The binder covered a patch of Immunity protein 53, from an unclassified Streptomyces, where strands and loops meet short helical stretches, and where hydrophobic and aromatic side chains lie among charged ones.

Target sequence: MTEPGPRVTVTLPGGGTTEGRLHGRRRDADGRWWYEVSIAVPAAAARPIDGEDYTAVPTALDDADGWILQARPATKVLLLHRADCWATAGRLTPATTDQAADFIKHGWAEACDVCNPDP

The starting design, an 83-residue minibinder: GSLEVVVEPTRTEEGDEVSAKLRLRDDDGNEYDVEARKSEDGGIEVTPDDEADGLSDEELDEVMAVALIEFAKFLLRVQRERQ

Folding the sequences together gives this model.
Amino acid sequence: MTEPGPRVTVTLPGGGTTEGRLHGRRRDADGRWWYEVSIAVPAAAARPIDGEDYTAVPTALDDADGWILQARPATKVLLLHRADCWATAGRLTPATTDQAADFIKHGWAEACDVCNPDP
Amino acid sequence: GSLEVVVEPTRTEEGDEVSAKLRLRDDDGNEYDVEARKSEDGGIEVTPDDEADGLSDEELDEVMAVALIEFAKFLLRVQRERQ
């Protein structure tokens, strides 16, 4: 969490826009300029790439929204995920650490075996 | 389609059960009454009323998922009030 830079508006494929932070400029061999920009997305908008190692990526915690409960069709038990879990699907609701712990304690949720949450 | 909850959960304390009735409404205005309660095995039982009999499996799964999430939120509120 060390990357403030000047803000820029980035036009995405398809015409939508988002705000990012400009970290660098480079010129390629054809003389075109490229901007190096970081953006923040909701975790559900990003998927891991097979073979990449994410264990060193820092987490800036905000305990108010650190967990996700997932409803599964035709089941009487919710599925608890870490907020950064890639295996979420369907209907989701955020939960605080205390809420997540209570749901596990009472048997209303079980832990996702992909992200192994331990609230 | 999307579902929205149009209901006030019931705070009935018959025995040790906490239960609620929920009413969900789809985009066409159809309403589905669903009862939810804590199960004896520690889970949550969700039982839709007869209006759900005509739903496809996919539509029923959506109704059940919405009811489950909303009942879970209700349980958190009730539990906090009992402390």
């Amino acid at each position: 969490m060390t990357e403030p830079g000047p803000r820029v508006t980035v036009t995405l494929p398809g015409g939508g826009t988002t705000e990012g932070r400009l970290h660098g400029r480079r010129r390629d061999a054809d003389g075109r300029w490229w901007y190096e920009v970081s953006i923040a997305v909701p975790a559900a908008a990003a998927r891991p790439i097979d073979g990449e190692d994410y264990t060193a990526v820092p987490t800036a915690l905000d305990d108010a929204d650190g967990w996700i409960l997932q409803a599964r069709p035709a089941t009487k038990v919710l599925l608890l995920h870490r907020a950064d879990c890639w295996a979420t699907a369907g209907r989701l609701t955020p939960a605080t650490t205390d809420q997540a712990a209570d749901f596990i304690k009472h048997g209303w949720a079980e832990a996702c075996d992909v992200c192994n949450p331990d609230p | 389609g999307s579902l929205e909850v149009v209901v006030e959960p019931t705070r009935t304390e018959e025995g040790d059960e906490v239960s609620a009735k929920l009413r969900l409404r789809d985009d066409d205005g159809n309403e589905y009454d669903v009862e939810a309660r804590k199960s004896e095995d520690g889970g949550i039982e969700v039982t839709p009323d007869d209006e759900a009999d005509g739903l496809s499996d996919e539509e029923l799964d959506e109704v059940m998922a919405v009811a489950l999430i909303e009942f879970a939120k209700f349980l958190l509120r009730v539990q906090r009030e009992r402390q």

Structures and outcomes alike were computed, with the effect of every mutation inferred from modelling rather than measured. The binder met the target mostly through its long helix, helped by the edge of its sheet. Mutations always refer to the binder, and the starting design was the first running best.

In round 1, Leu68→Ser with Ala72→Val was a predicted loss for binding. In the helix, Leu68 had rested on target Ala71 and Leu78, and Ala72 on target Phe103. No reliable complex emerged, perhaps because serine gave up hydrophobic contact or branched valine crowded the interface.

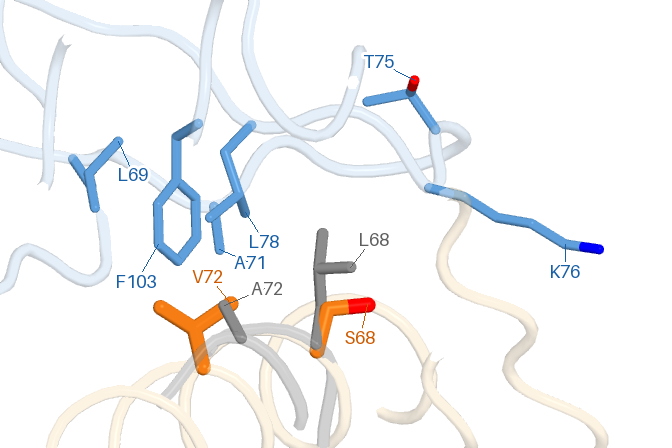
Leu68→Ser and Ala72→Val near target Ala71, Leu78 and Phe103, with old side chains gray, new ones orange and target residues blue. The close-ups each come from a single predicted structure, whose polar contacts are dashed; some don't hold up in repeat predictions, and the text doesn't count them.

In round 2, introducing Asp61→Ser and Ile69→Lys impaired predicted binding. Asp61, early in the helix, had touched target Pro73, while Ile69 had nestled among target Ala71, Leu78 and Thr93. The variant could not be placed with confidence, and a charge in that largely nonpolar spot was a plausible cause.

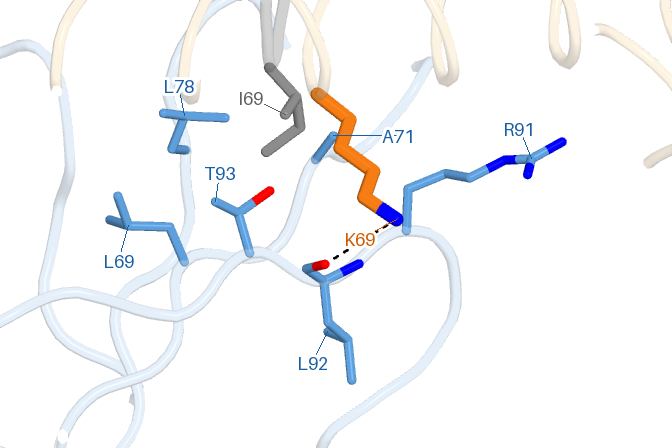
Ile69→Lys near target Ala71, Leu78 and Thr93.

In round 3, Ile44→Met with Asp61→Leu weakened predicted binding. Ile44, on a strand, had made a backbone-to-backbone hydrogen bond with target Lys76 and leaned on target Trp108. The pose became uncertain, and the old contacts did not explain why.

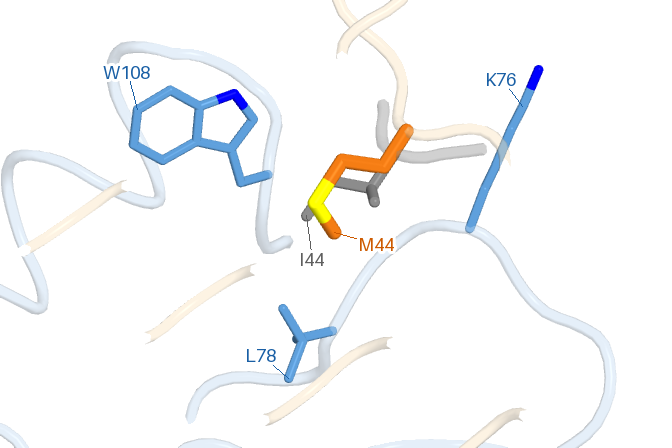
Ile44→Met, overlaid on the earlier pose, near target Lys76, Leu78 and Trp108.

In round 4, Asp61→Ala and Glu62→Ser made for a worse binder in the prediction. No convincing pose remained. Serine could not reproduce the salt bridge from Glu62 to target Arg91, which may have mattered.

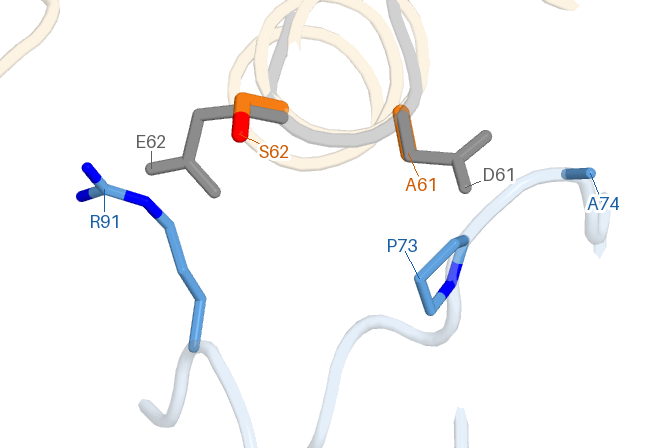
Asp61→Ala and Glu62→Ser, overlaid on the earlier pose, near target Pro73 and Arg91.

Round 5 brought Asp41→Arg and Leu68→Asn: a worse predicted binder. Asp41, in a loop, had formed a salt bridge with target Lys76, which arginine would tend to repel, and asparagine offered target Leu78 less nonpolar surface. Either could account for the unsettled docking.

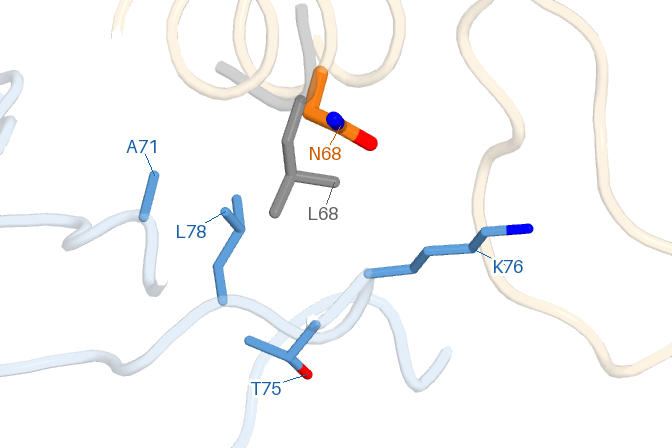
Leu68→Asn near target Ala71, Lys76 and Leu78.

For round 6's Ile44→Lys and Arg80→Lys variant, predicted binding stayed about the same. Lys44 still lay against target Trp108 but hydrogen-bonded to the backbone of target Gly107 instead of Lys76. At the helix's end, position 80 lost only glancing contacts, and Leu68 shifted from target Ala71 and Leu78 to Lys76. The starting design was retained.

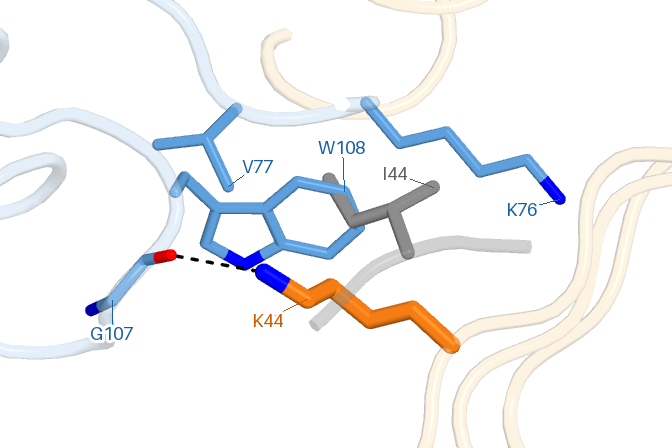
Ile44→Lys near target Lys76, Gly107 and Trp108, with the old binder overlaid on the new pose.

In round 7, Glu62→Arg with Ile69→Lys was a computed loss for binding. Again there was no dependable pose. Both mutations put positive charge near target Arg91, one replacing its salt-bridge partner, so repulsion was a reasonable suspect.

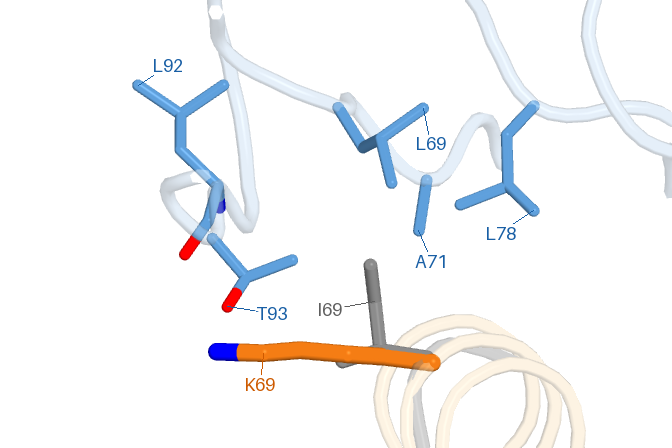
Ile69→Lys, overlaid on the earlier pose, near target Ala71, Leu78 and Thr93.

In round 8, introducing Asp41→Ser and Ala65→Leu impaired modelled binding. Serine removed the charge facing target Lys76, and leucine added bulk where the helix had only grazed target Ala71. With the placement unresolved, neither could be singled out.

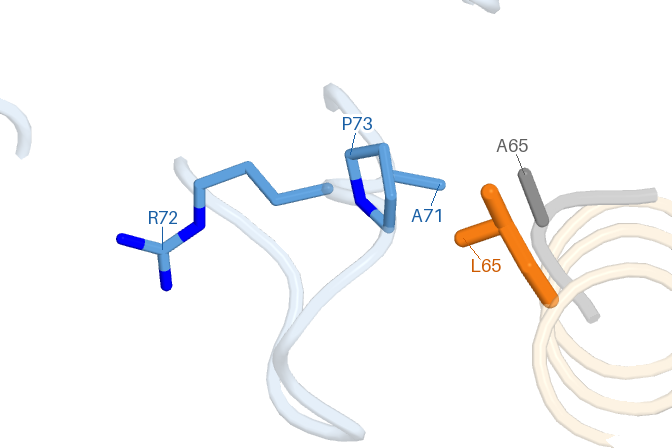
Ala65→Leu near target Ala71, Arg72 and Pro73.

In round 9, Lys38→Asn with Glu62→Asp strengthened predicted binding. Asn38, on a strand, kept the contact with target Trp108, and the shorter Asp62 kept the salt bridge to target Arg91. The helix seemed to settle differently: Ala65, Ile69 and Leu75 gained contacts with target Pro73, Leu92 and Phe103 respectively, though Gln79 lost its hydrogen bond to target His106. This became the running best.

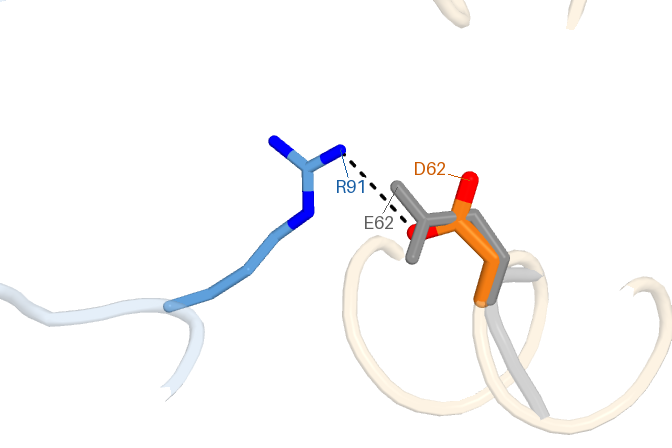
Glu62→Asp beside target Arg91, with the old binder overlaid on the new pose.

In round 10, Asp61→Tyr and Met64→Glu made for a better predicted binder. Both helix positions still touched target Pro73, and aromatic rings often stack well on proline. Binder Glu45 reached target Lys76, Lys73 hydrogen-bonded to target Thr93, and Leu76 met target Asp102, while Asn38 left target Trp108 and Leu75 left target Phe103. Both mutations were carried forward.

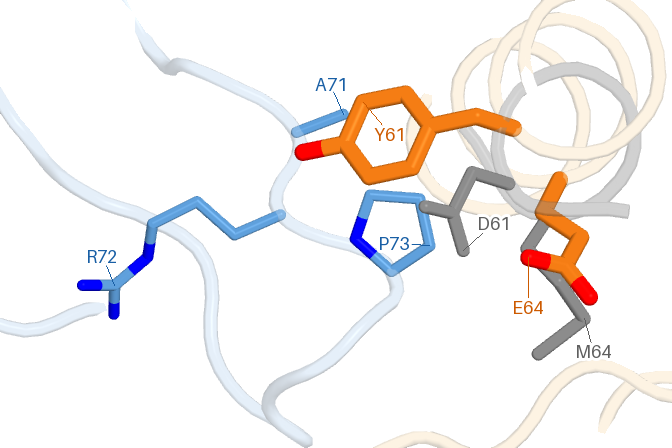
Asp61→Tyr and Met64→Glu near target Ala71, Arg72 and Pro73.

Round 11 brought Tyr61→Thr and Ala72→Pro: a far worse predicted binder. Thr61 still touched target Pro73, and Pro72 kept target Phe103 while trading Leu78 for Trp108. Proline lacks the backbone NH that a helix needs, and distortion could explain why Asp62, Ala65 and Leu68 all lost contacts, although the missing tyrosine may have contributed.

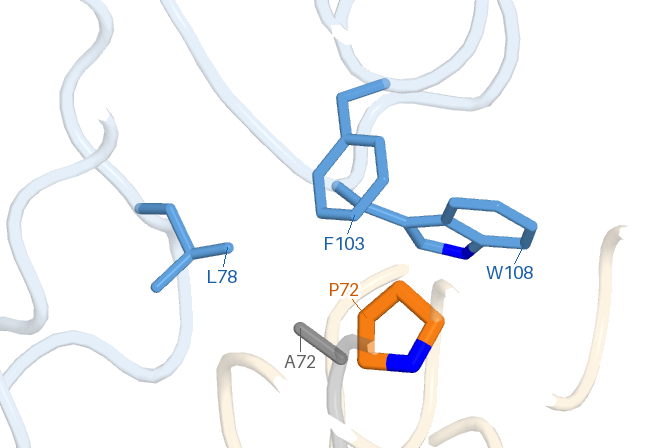
Ala72→Pro near target Leu78, Phe103 and Trp108.

For round 12's Lys73→Phe and Gln79→His variant, predicted binding improved. Phe73, midway along the helix, gave up lysine's hydrogen bond to target Thr93 but spread across target Leu69, Thr93 and Phe103, a largely nonpolar surface suited to a ring. His79 lost glutamine's contact with target Trp108 but hydrogen-bonded to target His106. The pair joined the running best.

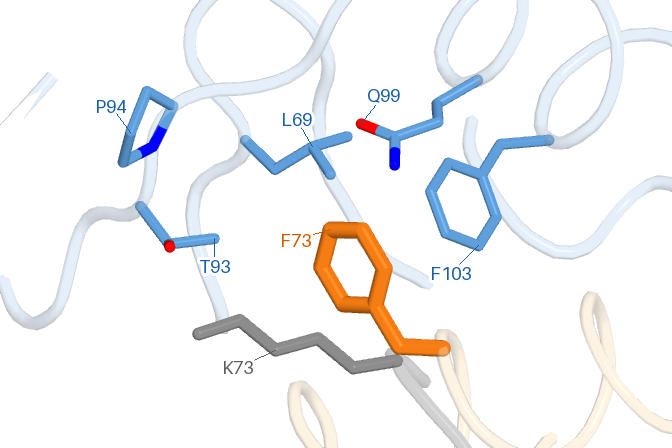
Lys73→Phe near target Leu69, Thr93 and Phe103.

In round 13, Leu3→Pro with Leu68→Gln was a predicted gain for binding. Loop position 3 lost only a faint touch on target Arg91. Gln68 kept leucine's contact with target Leu78, left Ala71 and hydrogen-bonded to the backbone of target Arg72. Glutamine may have been long enough to do both jobs, unlike the serine and asparagine tried earlier. Tyr61 also gained a hydrogen bond to the backbone of target Ala71, and both mutations were kept.

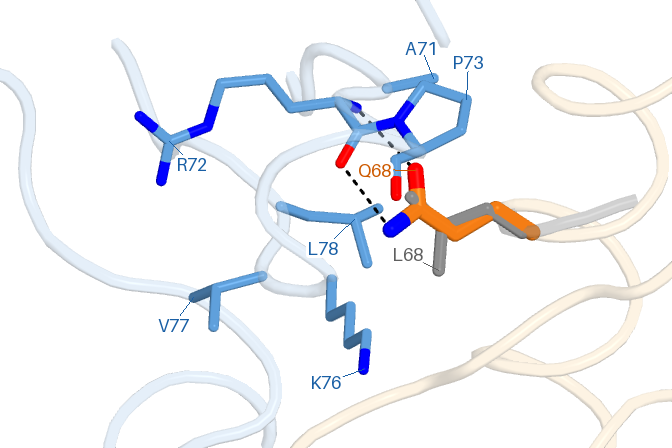
Leu68→Gln near target Ala71, Arg72 and Leu78.

In round 14, introducing Gln68→Trp and Arg80→His severely impaired predicted binding. No credible pose was found. Tryptophan was probably too bulky for glutamine's niche, and histidine was unlikely to sustain the salt bridge that Arg80 by then made with target Asp102.

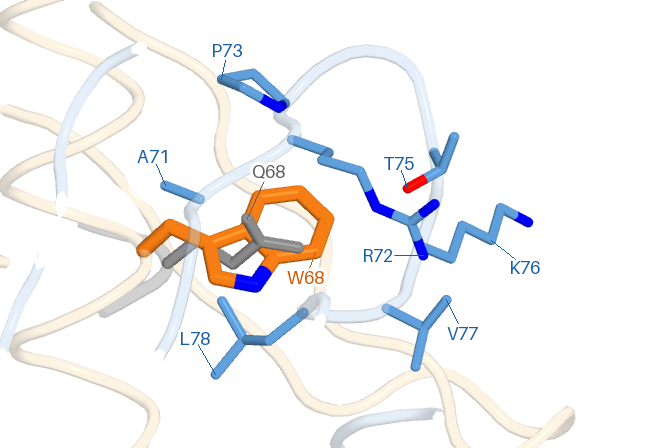
Gln68→Trp near target Arg72, Pro73 and Leu78.

In round 15, Ile44→Thr with Glu45→Gln left predicted binding essentially unchanged. Thr44 lost target Trp108 and Gln45 lost the salt bridge to target Lys76, but the backbone hydrogen bond to Lys76 survived. These strand side chains seemed tolerant of change, and the running best stood.

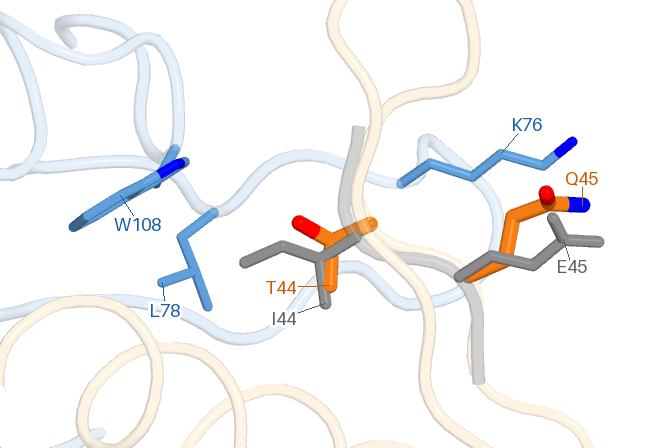
Ile44→Thr and Glu45→Gln near target Lys76 and Trp108.

In round 16, Phe73→Lys and Leu75→Val made for a far worse binder in the prediction. Lys73 regained its hydrogen bond to target Thr93 but lost target Leu69, Gln99 and Phe103. Val75 still touched target Trp108, though valine is shorter and less comfortable in a helix. Tyr61 also lost its hold on target Gly90 and Arg91, suggesting that the helix had shifted.

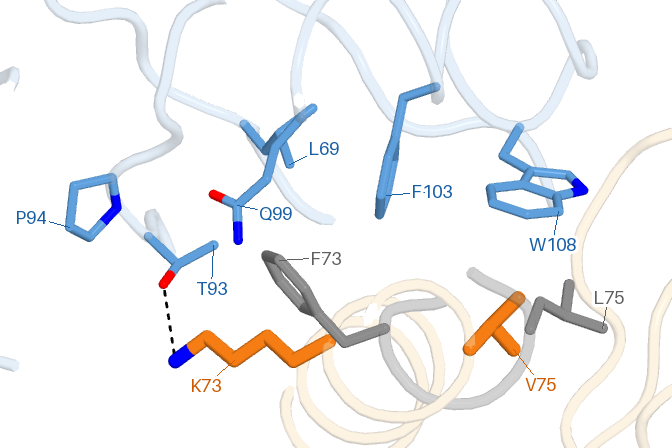
Phe73→Lys and Leu75→Val near target Thr93, Phe103 and Trp108.

Round 17 brought His79→Tyr and Arg80→Tyr: little change in predicted binding. Tyr79 stayed against target His106 without the hydrogen bond, and Tyr80 replaced the salt bridge to target Asp102 with a hydrogen bond. The helix's end apparently accepted either arrangement, and neither mutation was kept.

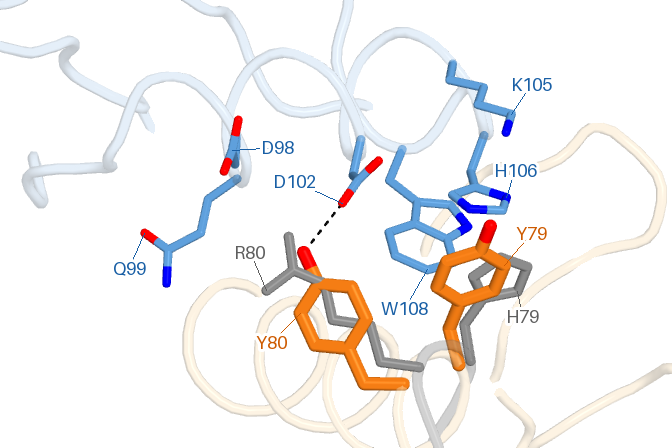
His79→Tyr and Arg80→Tyr near target Asp102 and His106.

For round 18's Gln68→Asp and Leu76→Ala variant, predicted binding deteriorated. Asp68 kept the hydrogen bond to the backbone of target Arg72 but touched Pro73 instead of Leu78. Leu76 had lain across target Gln99, Asp102, Phe103 and Trp108, whereas alanine merely brushed the last two. Lost packing at either site was the likely cost.

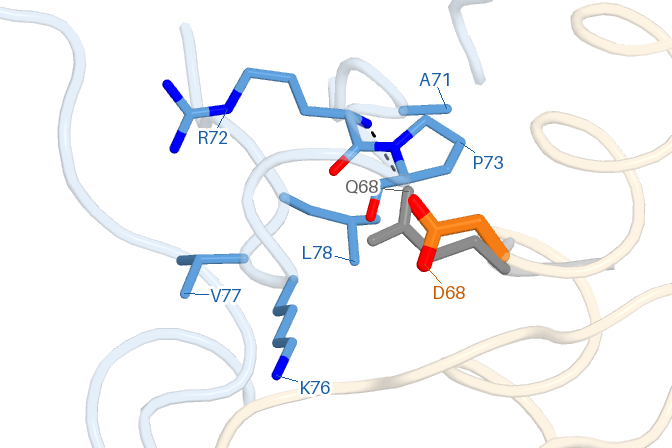
Gln68→Asp near target Arg72, Pro73 and Leu78.

In round 19, Gly42→Val with Phe73→Asn was roughly neutral for predicted binding. Strand position 42 stayed peripheral, and Asn73 only skimmed target Phe103. The contacts did not explain why losing the ring cost so little, but the result cautioned against crediting Phe73 alone for round 12. Neither mutation was adopted.

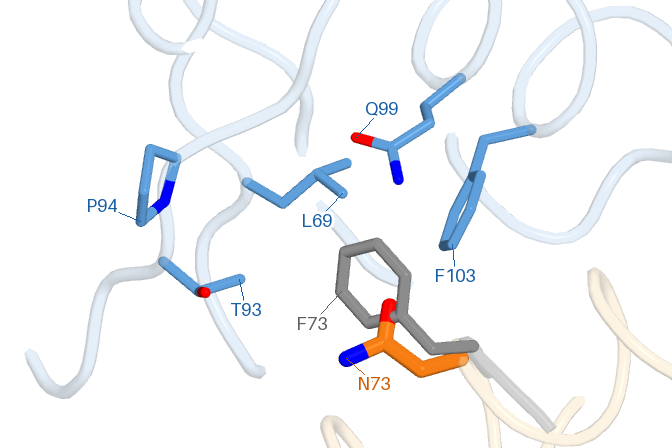
Phe73→Asn near target Leu69, Thr93 and Phe103.

The best design overall came from round 13 and carried Pro3, Asn38, Tyr61, Asp62, Glu64, Gln68, Phe73 and His79. It was predicted to bind far better than the start, with a confidently modelled interface.

Final sequence: GSPEVVVEPTRTEEGDEVSAKLRLRDDDGNEYDVEARNSEDGGIEVTPDDEADGLSDEELYDVEAVAQIEFAFFLLRVHRERQ

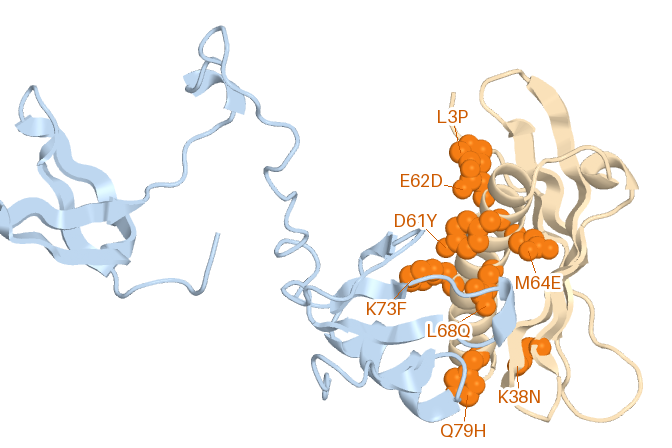
The final complex, with the target pale blue, the binder pale orange and side chains that differ from the start as orange spheres.

The predictions favored a helix with nonpolar side chains at its center: Ile69 against target Ala71, Arg91 and Thr93, a small Ala72 against target Phe103, and Leu75 and Leu76 against target Trp108. They also favored Tyr61 on target Pro73, and Gln68, which combined a hydrogen bond to the target backbone with packing on target Leu78. Binder strand residue 44 bonded to the backbone of target Lys76. Phenylalanine fitted position 73 but did not appear essential, and positions 44, 45, 79 and 80 tolerated some variety. Since mutations always came in pairs, the warnings remain inferences: avoid positive charge at 62 or 69, proline within the helix, short polar or very bulky residues at 68, trimming the leucines at 75 and 76, and removing the acid at 41.